The surface our binder covers is a mostly hydrophobic stretch of a bacterial phage virion morphogenesis protein, where an exposed strand edge runs beside the faces of neighboring helices. The binder, a minibinder of 76 residues, lays a strand along that edge and rests helices alongside it.

Here is the target: MAFTLQFEVGGDVQLSRELRHISEGVKDFSVPLNLISRDFYEGQRATFEAEGAAEGKQKWPALSPAYRLWKDQRFPGRPLLVLRGNLSKAATDPKAPGAKHEVSKVQFRAGVDIPVNGWNLAALHQFGTRRMPQRKVIQLSEPQKLRWVQIFRRWYYELVAGTA

And here is the starting binder: MSRLERRKEEARREMEAQAKREMREDEREREERGEGNALWFTLNPSTLFVLFVEEVEDDEELDLLYPLYQLFQANL

Co-folded model of the target and the binder:
Amino acid sequence: MAFTLQFEVGGDVQLSRELRHISEGVKDFSVPLNLISRDFYEGQRATFEAEGAAEGKQKWPALSPAYRLWKDQRFPGRPLLVLRGNLSKAATDPKAPGAKHEVSKVQFRAGVDIPVNGWNLAALHQFGTRRMPQRKVIQLSEPQKLRWVQIFRRWYYELVAGTA
Amino acid sequence: MSRLERRKEEARREMEAQAKREMREDEREREERGEGNALWFTLNPSTLFVLFVEEVEDDEELDLLYPLYQLFQANL
């Protein structure tokens, strides 16, 4: 079934060629996805530096007084979600141990896999438990989503303009 | 609802179904690779399309998205 809106069948060879070119170009999204991946990890670093409060998001819940005292004695000056740094490195650096990072023609994936005593540490914080409040390791801001739309929009319009 | 908003809603509804199928396939692949326990974020172009459609301001811009929309529909 033809999907070319507003055109007569067999009436415009130049337009048909332009539509095929665009269709072939949009089978590979690796360019915009790589740009988005960089923005994702920049946002992750900002989130960890601000203890959750990057780009208008709420700060991560504070530690209990007892746990803060223990942490300050053993690891003075460490921010939330940072003890020995394994979690923060894996969540902010795609090349760090425990980081999973994939960009293909059709997908960007970012993963954090830090096992501790048979548990995934990132997932425990991401969803919270009975004993730990939720502190989202991976979260997106509204400004970040809008930047991603602009990256995609610019890429697509440059592809379309290349058919002129 | 305006004509533009009706057209955007139709495009969004169809693309959301595609994005849902892609998410299920991604979850299955992770389970097959033994990665179901890791914390994952996944972004597919159909999801970007839905976000982009929300920012469209006129019918001319929506028309320019037509080849991309048709590409995603061809995978149904």

Every structure and outcome you will meet is computed, and none has been tested experimentally. Each step mutates the parent, meaning the best design so far. Residues are the binder's unless I assign them to the target.

We begin with L48->Y, in the second helix, where leucine touches the target's I36 and F152. For binding, the mutation is predicted to be harmful. Tyrosine keeps target F152 and reaches W148 and V149, but loses I36, and the binder shifts. The ring is probably too bulky here.

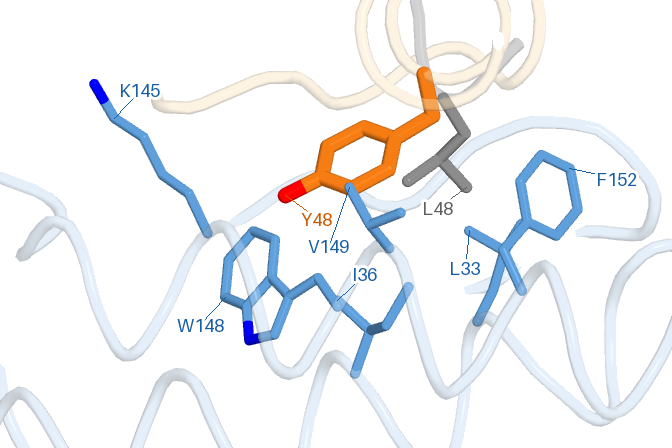
L48->Y near target I36, W148, V149 and F152, with the old side chain gray, the new one orange and the target's residues blue. Throughout, dashed lines are the polar contacts of just the one model drawn; the text counts only contacts that most of the models share.

Next come A38->S and L68->K together. The loop alanine rests on target D113, and the leucine, in the third helix, on target V26, F29, F152 and Y156. Prediction places the pair level with the parent. Serine only grazes the target, and lysine keeps just Y156. The binder shifts and F49 settles against target F29 and F152, perhaps compensating.

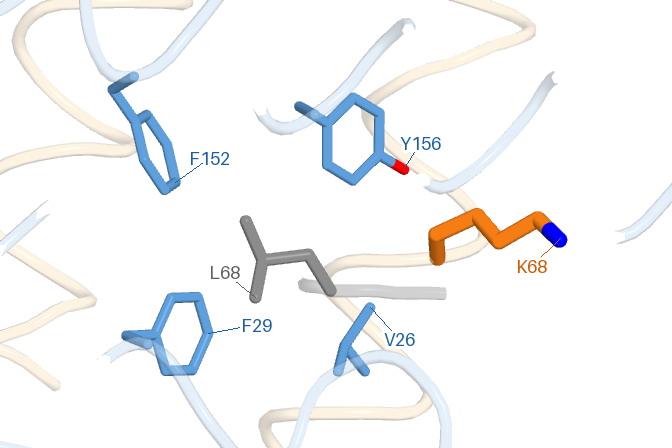
L68->K with target V26, F29, F152 and Y156.

Now we try R33->P and E61->Q. R33, in the first helix, makes a salt bridge with target E102. E61, in the third, makes one with target R153 and hydrogen-bonds to Y157. This binder underperforms the parent in the prediction. Both bridges vanish and the pose moves. Lost charge pairing or a helix disturbed by proline could be responsible; we cannot separate them.

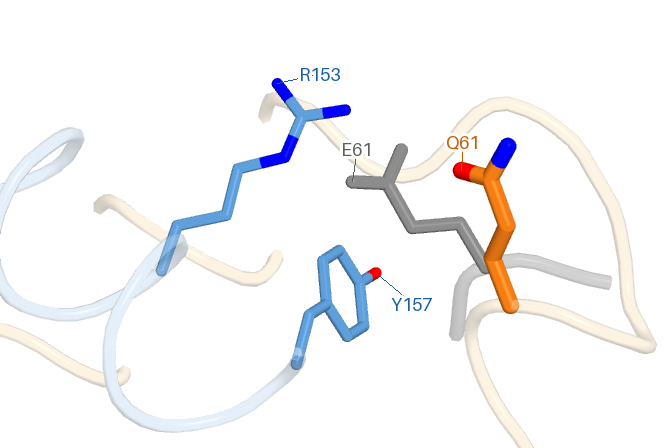
E61->Q beside target R153 and Y157.

E55->G removes a second-helix side chain lying against target L146 and V149. The variant is expected to bind no differently from the parent. Glycine makes no lasting contact, which suggests that the glutamate contributes little.

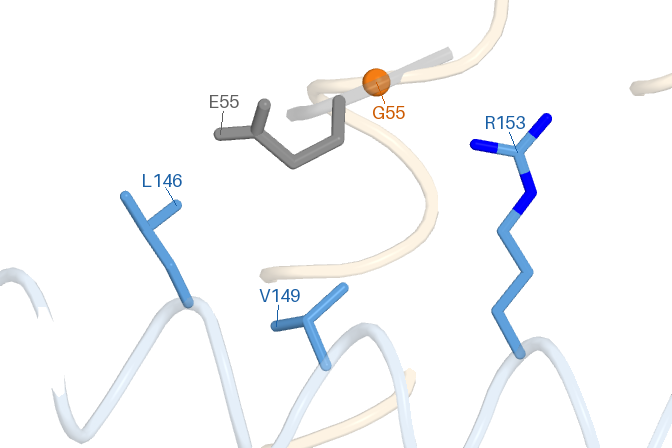
E55->G with target L146, V149 and R153.

Take N37->G with L43->F. The loop asparagine hydrogen-bonds through its backbone to target N120, while the strand leucine sits against target I36, F108 and W148. Together, the mutations are predicted to be beneficial, and both are carried forward. Glycine keeps the backbone bond, and phenylalanine keeps leucine's partners while adding target L33. The ring plausibly fills this hydrophobic site better, though neither mutation is tried alone.

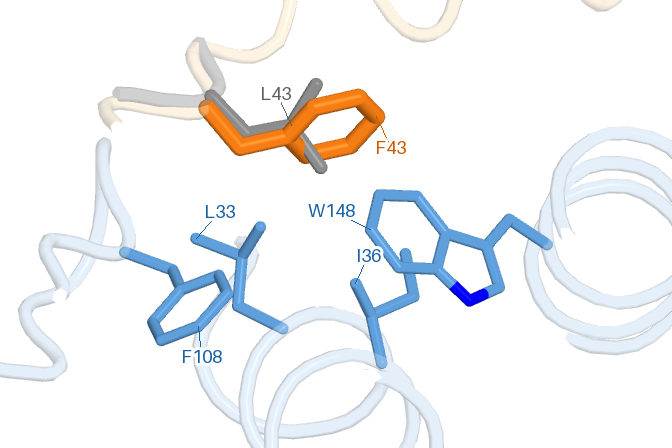
L43->F among target L33, I36, F108 and W148.

With L68->H, we replace a leucine that now touches target V26 and Y156. The computed result falls far below the parent. No reliable bound arrangement emerges, so there are no contacts to read. Since lysine was tolerated in an earlier pairing, polarity alone is an unlikely explanation; a rigid polar ring may fit where it is put less easily than a flexible chain.

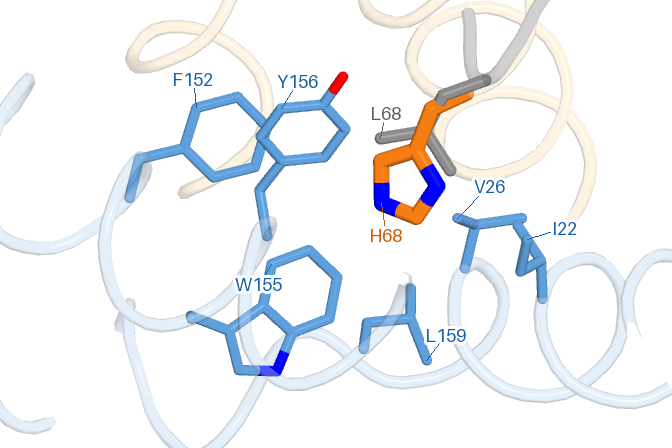
L68->H overlaid on the parent's pose, near target I22, V26, F152 and Y156.

F49->M changes a second-helix ring that meets target F29 and F152. The binder bearing it is predicted to underperform the parent by a wide margin. Methionine holds no stable contact, and L48 and L68 lose some packing too. This aromatic patch seems to need more than hydrophobicity, probably the broad, rigid face of a ring.

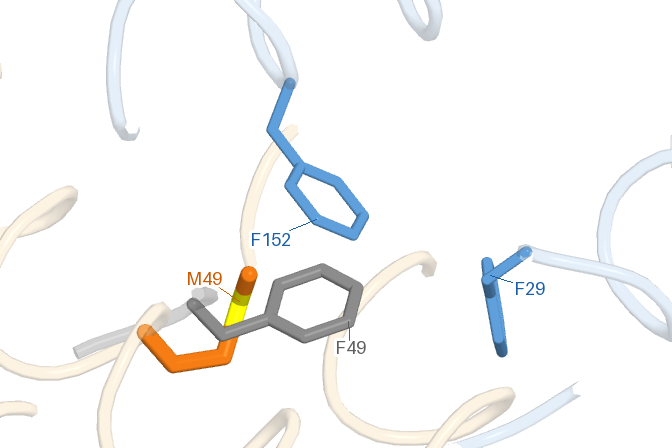
F49->M beside target F29 and F152.

In the third helix, F72->Y adds a hydroxyl to a ring resting on target V26 and F29. The variant is a stronger predicted binder, and becomes the parent. Tyrosine touches the same residues, so the contacts leave the gain unexplained.

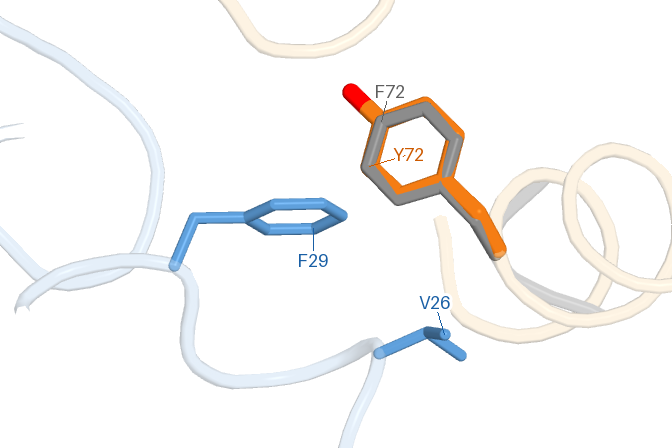
F72->Y against target V26 and F29.

L76->Q alters the binder's tail, where leucine has no settled contact with the target. For predicted binding, it is inconsequential. Glutamine also stays clear, so the target presumably senses little of the change.

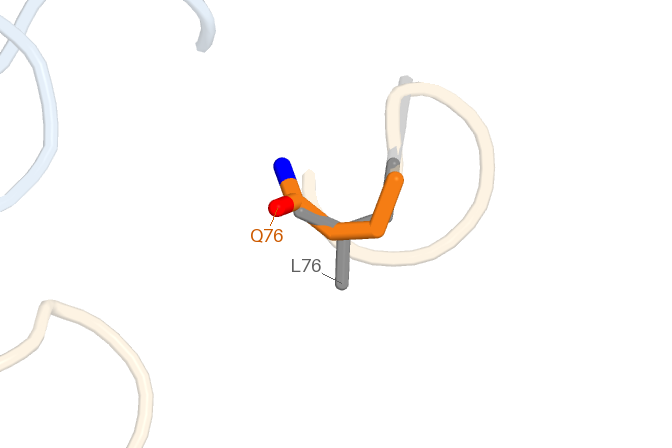
L76->Q, with no target residue near enough to show.

Y72->G takes away the ring lying on target V26 and F29. The prediction puts it far below the parent, and no dependable pose is found. Glycine leaves that hydrophobic patch uncovered and may also loosen the helix.

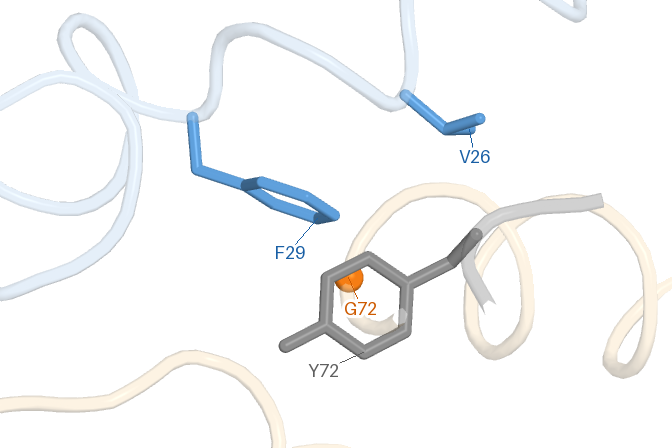
Y72->G overlaid on the parent's pose, with target V26 and F29.

L68->I revisits the leucine against target V26 and Y156. This binder is modelled to perform like the parent. Isoleucine keeps target Y156 and trades V26 for I22, apparently an even exchange of hydrophobic partners.

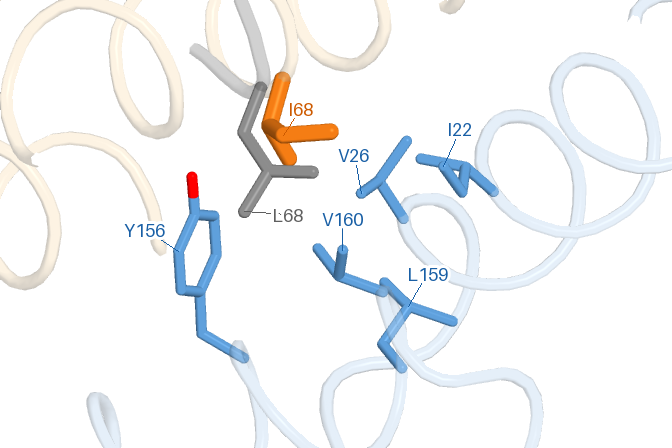
L68->I near target I22, V26 and Y156.

Back on the strand, L39->V shortens a side chain nestled among target A122, Q126, F127, V137 and I138. The variant is expected to bind more weakly than the parent. Valine keeps the backbone bond to target V112 and picks up A123, but loses F127, V137 and I138. It is probably too short to reach the hydrophobic depths of this pocket.

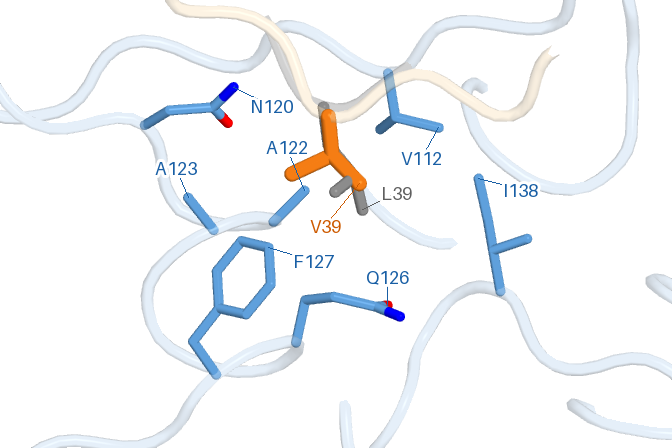
L39->V with target V112, A122, A123, Q126, F127 and I138.

P45->M sits at the start of the second helix, where proline touches target F29 and V106. The mutation is predicted to benefit binding, and we keep it. Methionine retains those partners, extends to target L33 and F152, and makes a backbone hydrogen bond with V106. It likely helps in two ways: the longer side chain fills hydrophobic space, and the backbone now has the amide hydrogen that proline lacks.

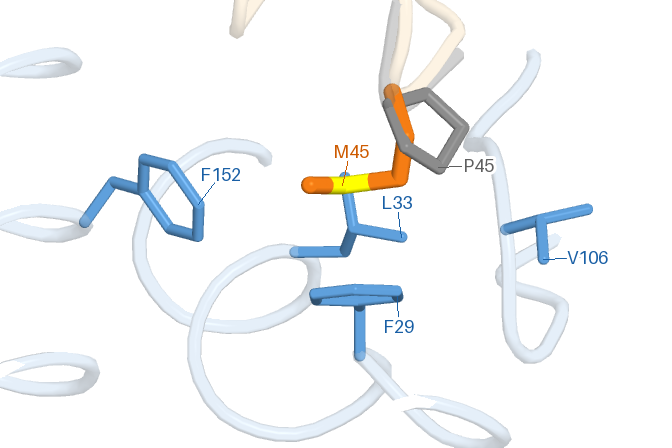
P45->M among target F29, L33, V106 and F152.

Now consider N44->T with E55->R. The strand asparagine only brushes target V106 and Q107, and the glutamate lies on target L146 and V149. Prediction puts this pair on a par with the parent. Threonine rests against target Q107, while arginine keeps V149 and forms a salt bridge with target E142. That bridge may be too exposed to water to add much.

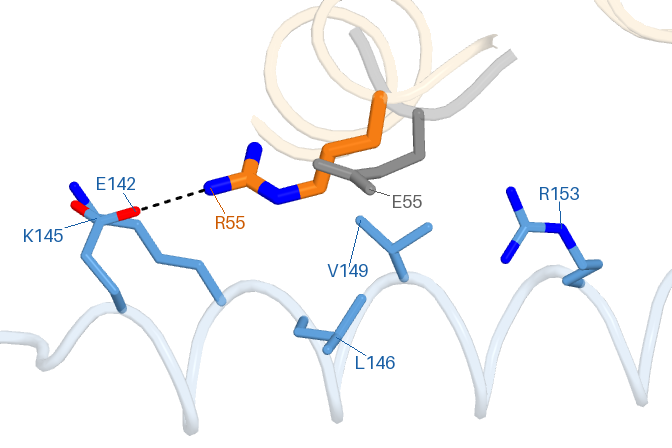
E55->R with target E142, L146 and V149.

F52->A trims a second-helix ring touching target V149, F152 and R153. The binder bearing it performs much like the parent in the model. Alanine keeps only target F152, but F49 regains target F29 and L64 reaches target V160. Such adjustments by neighbors may offset the loss.

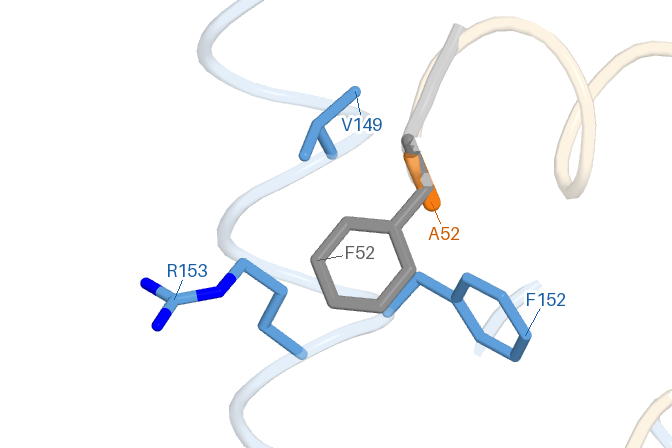
F52->A beside target V149, F152 and R153.

N44->T, on its own, replaces the asparagine that skims target V106 and Q107. The variant is no different from the parent in predicted binding. Threonine again leans on target Q107, a contact that seems to be worth little.

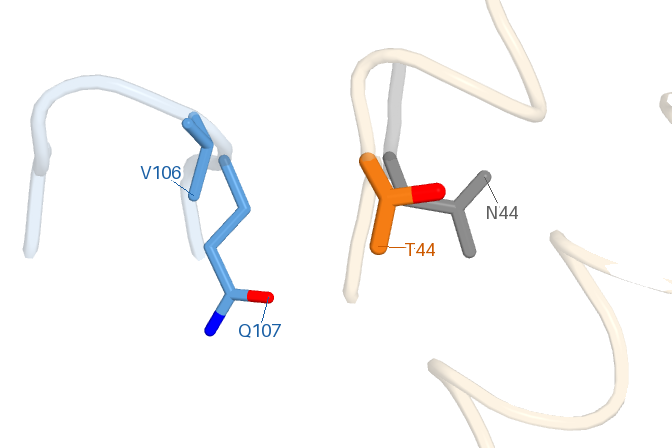
N44->T next to target V106 and Q107.

The best design, then, carries N37->G, L43->F, P45->M and F72->Y. It is predicted to bind far better than the starting design, with a confidently modelled interface.

Its sequence is: MSRLERRKEEARREMEAQAKREMREDEREREERGEGGALWFTFNMSTLFVLFVEEVEDDEELDLLYPLYQLYQANL

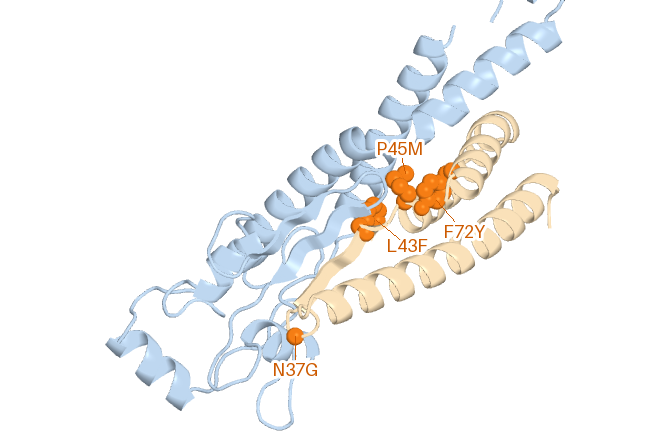
The whole final complex, with the target pale blue, the binder pale orange and the side chains that differ from the start as orange spheres.

So what does this target want? The predictions favor a strand paired backbone to backbone with target F108, A110 and V112, with the pairing extended to V106 by methionine at binder position 45. Hydrophobic side chains should reach well in: leucine at 39 toward target F127 and I138, methionine at 45 toward L33 and F152, and possibly phenylalanine at 43, which arrives together with glycine at 37. F41 and W40 also make extensive contact, though neither is varied.

On the helices, the predictions favor aromatic rings at 49 and 72, against the patch around target F29 and F152, with tyrosine preferred at 72. Leucine suits 48, and leucine or isoleucine suits 68. They also support keeping R33 and E61, opposite target E102 and R153, although these are only tested jointly. Positions 44, 52, 55 and 76 tolerate the substitutions tried. What they argue against is shortening 39, crowding 48 with tyrosine, putting histidine at 68, or giving up the ring at 49 or 72.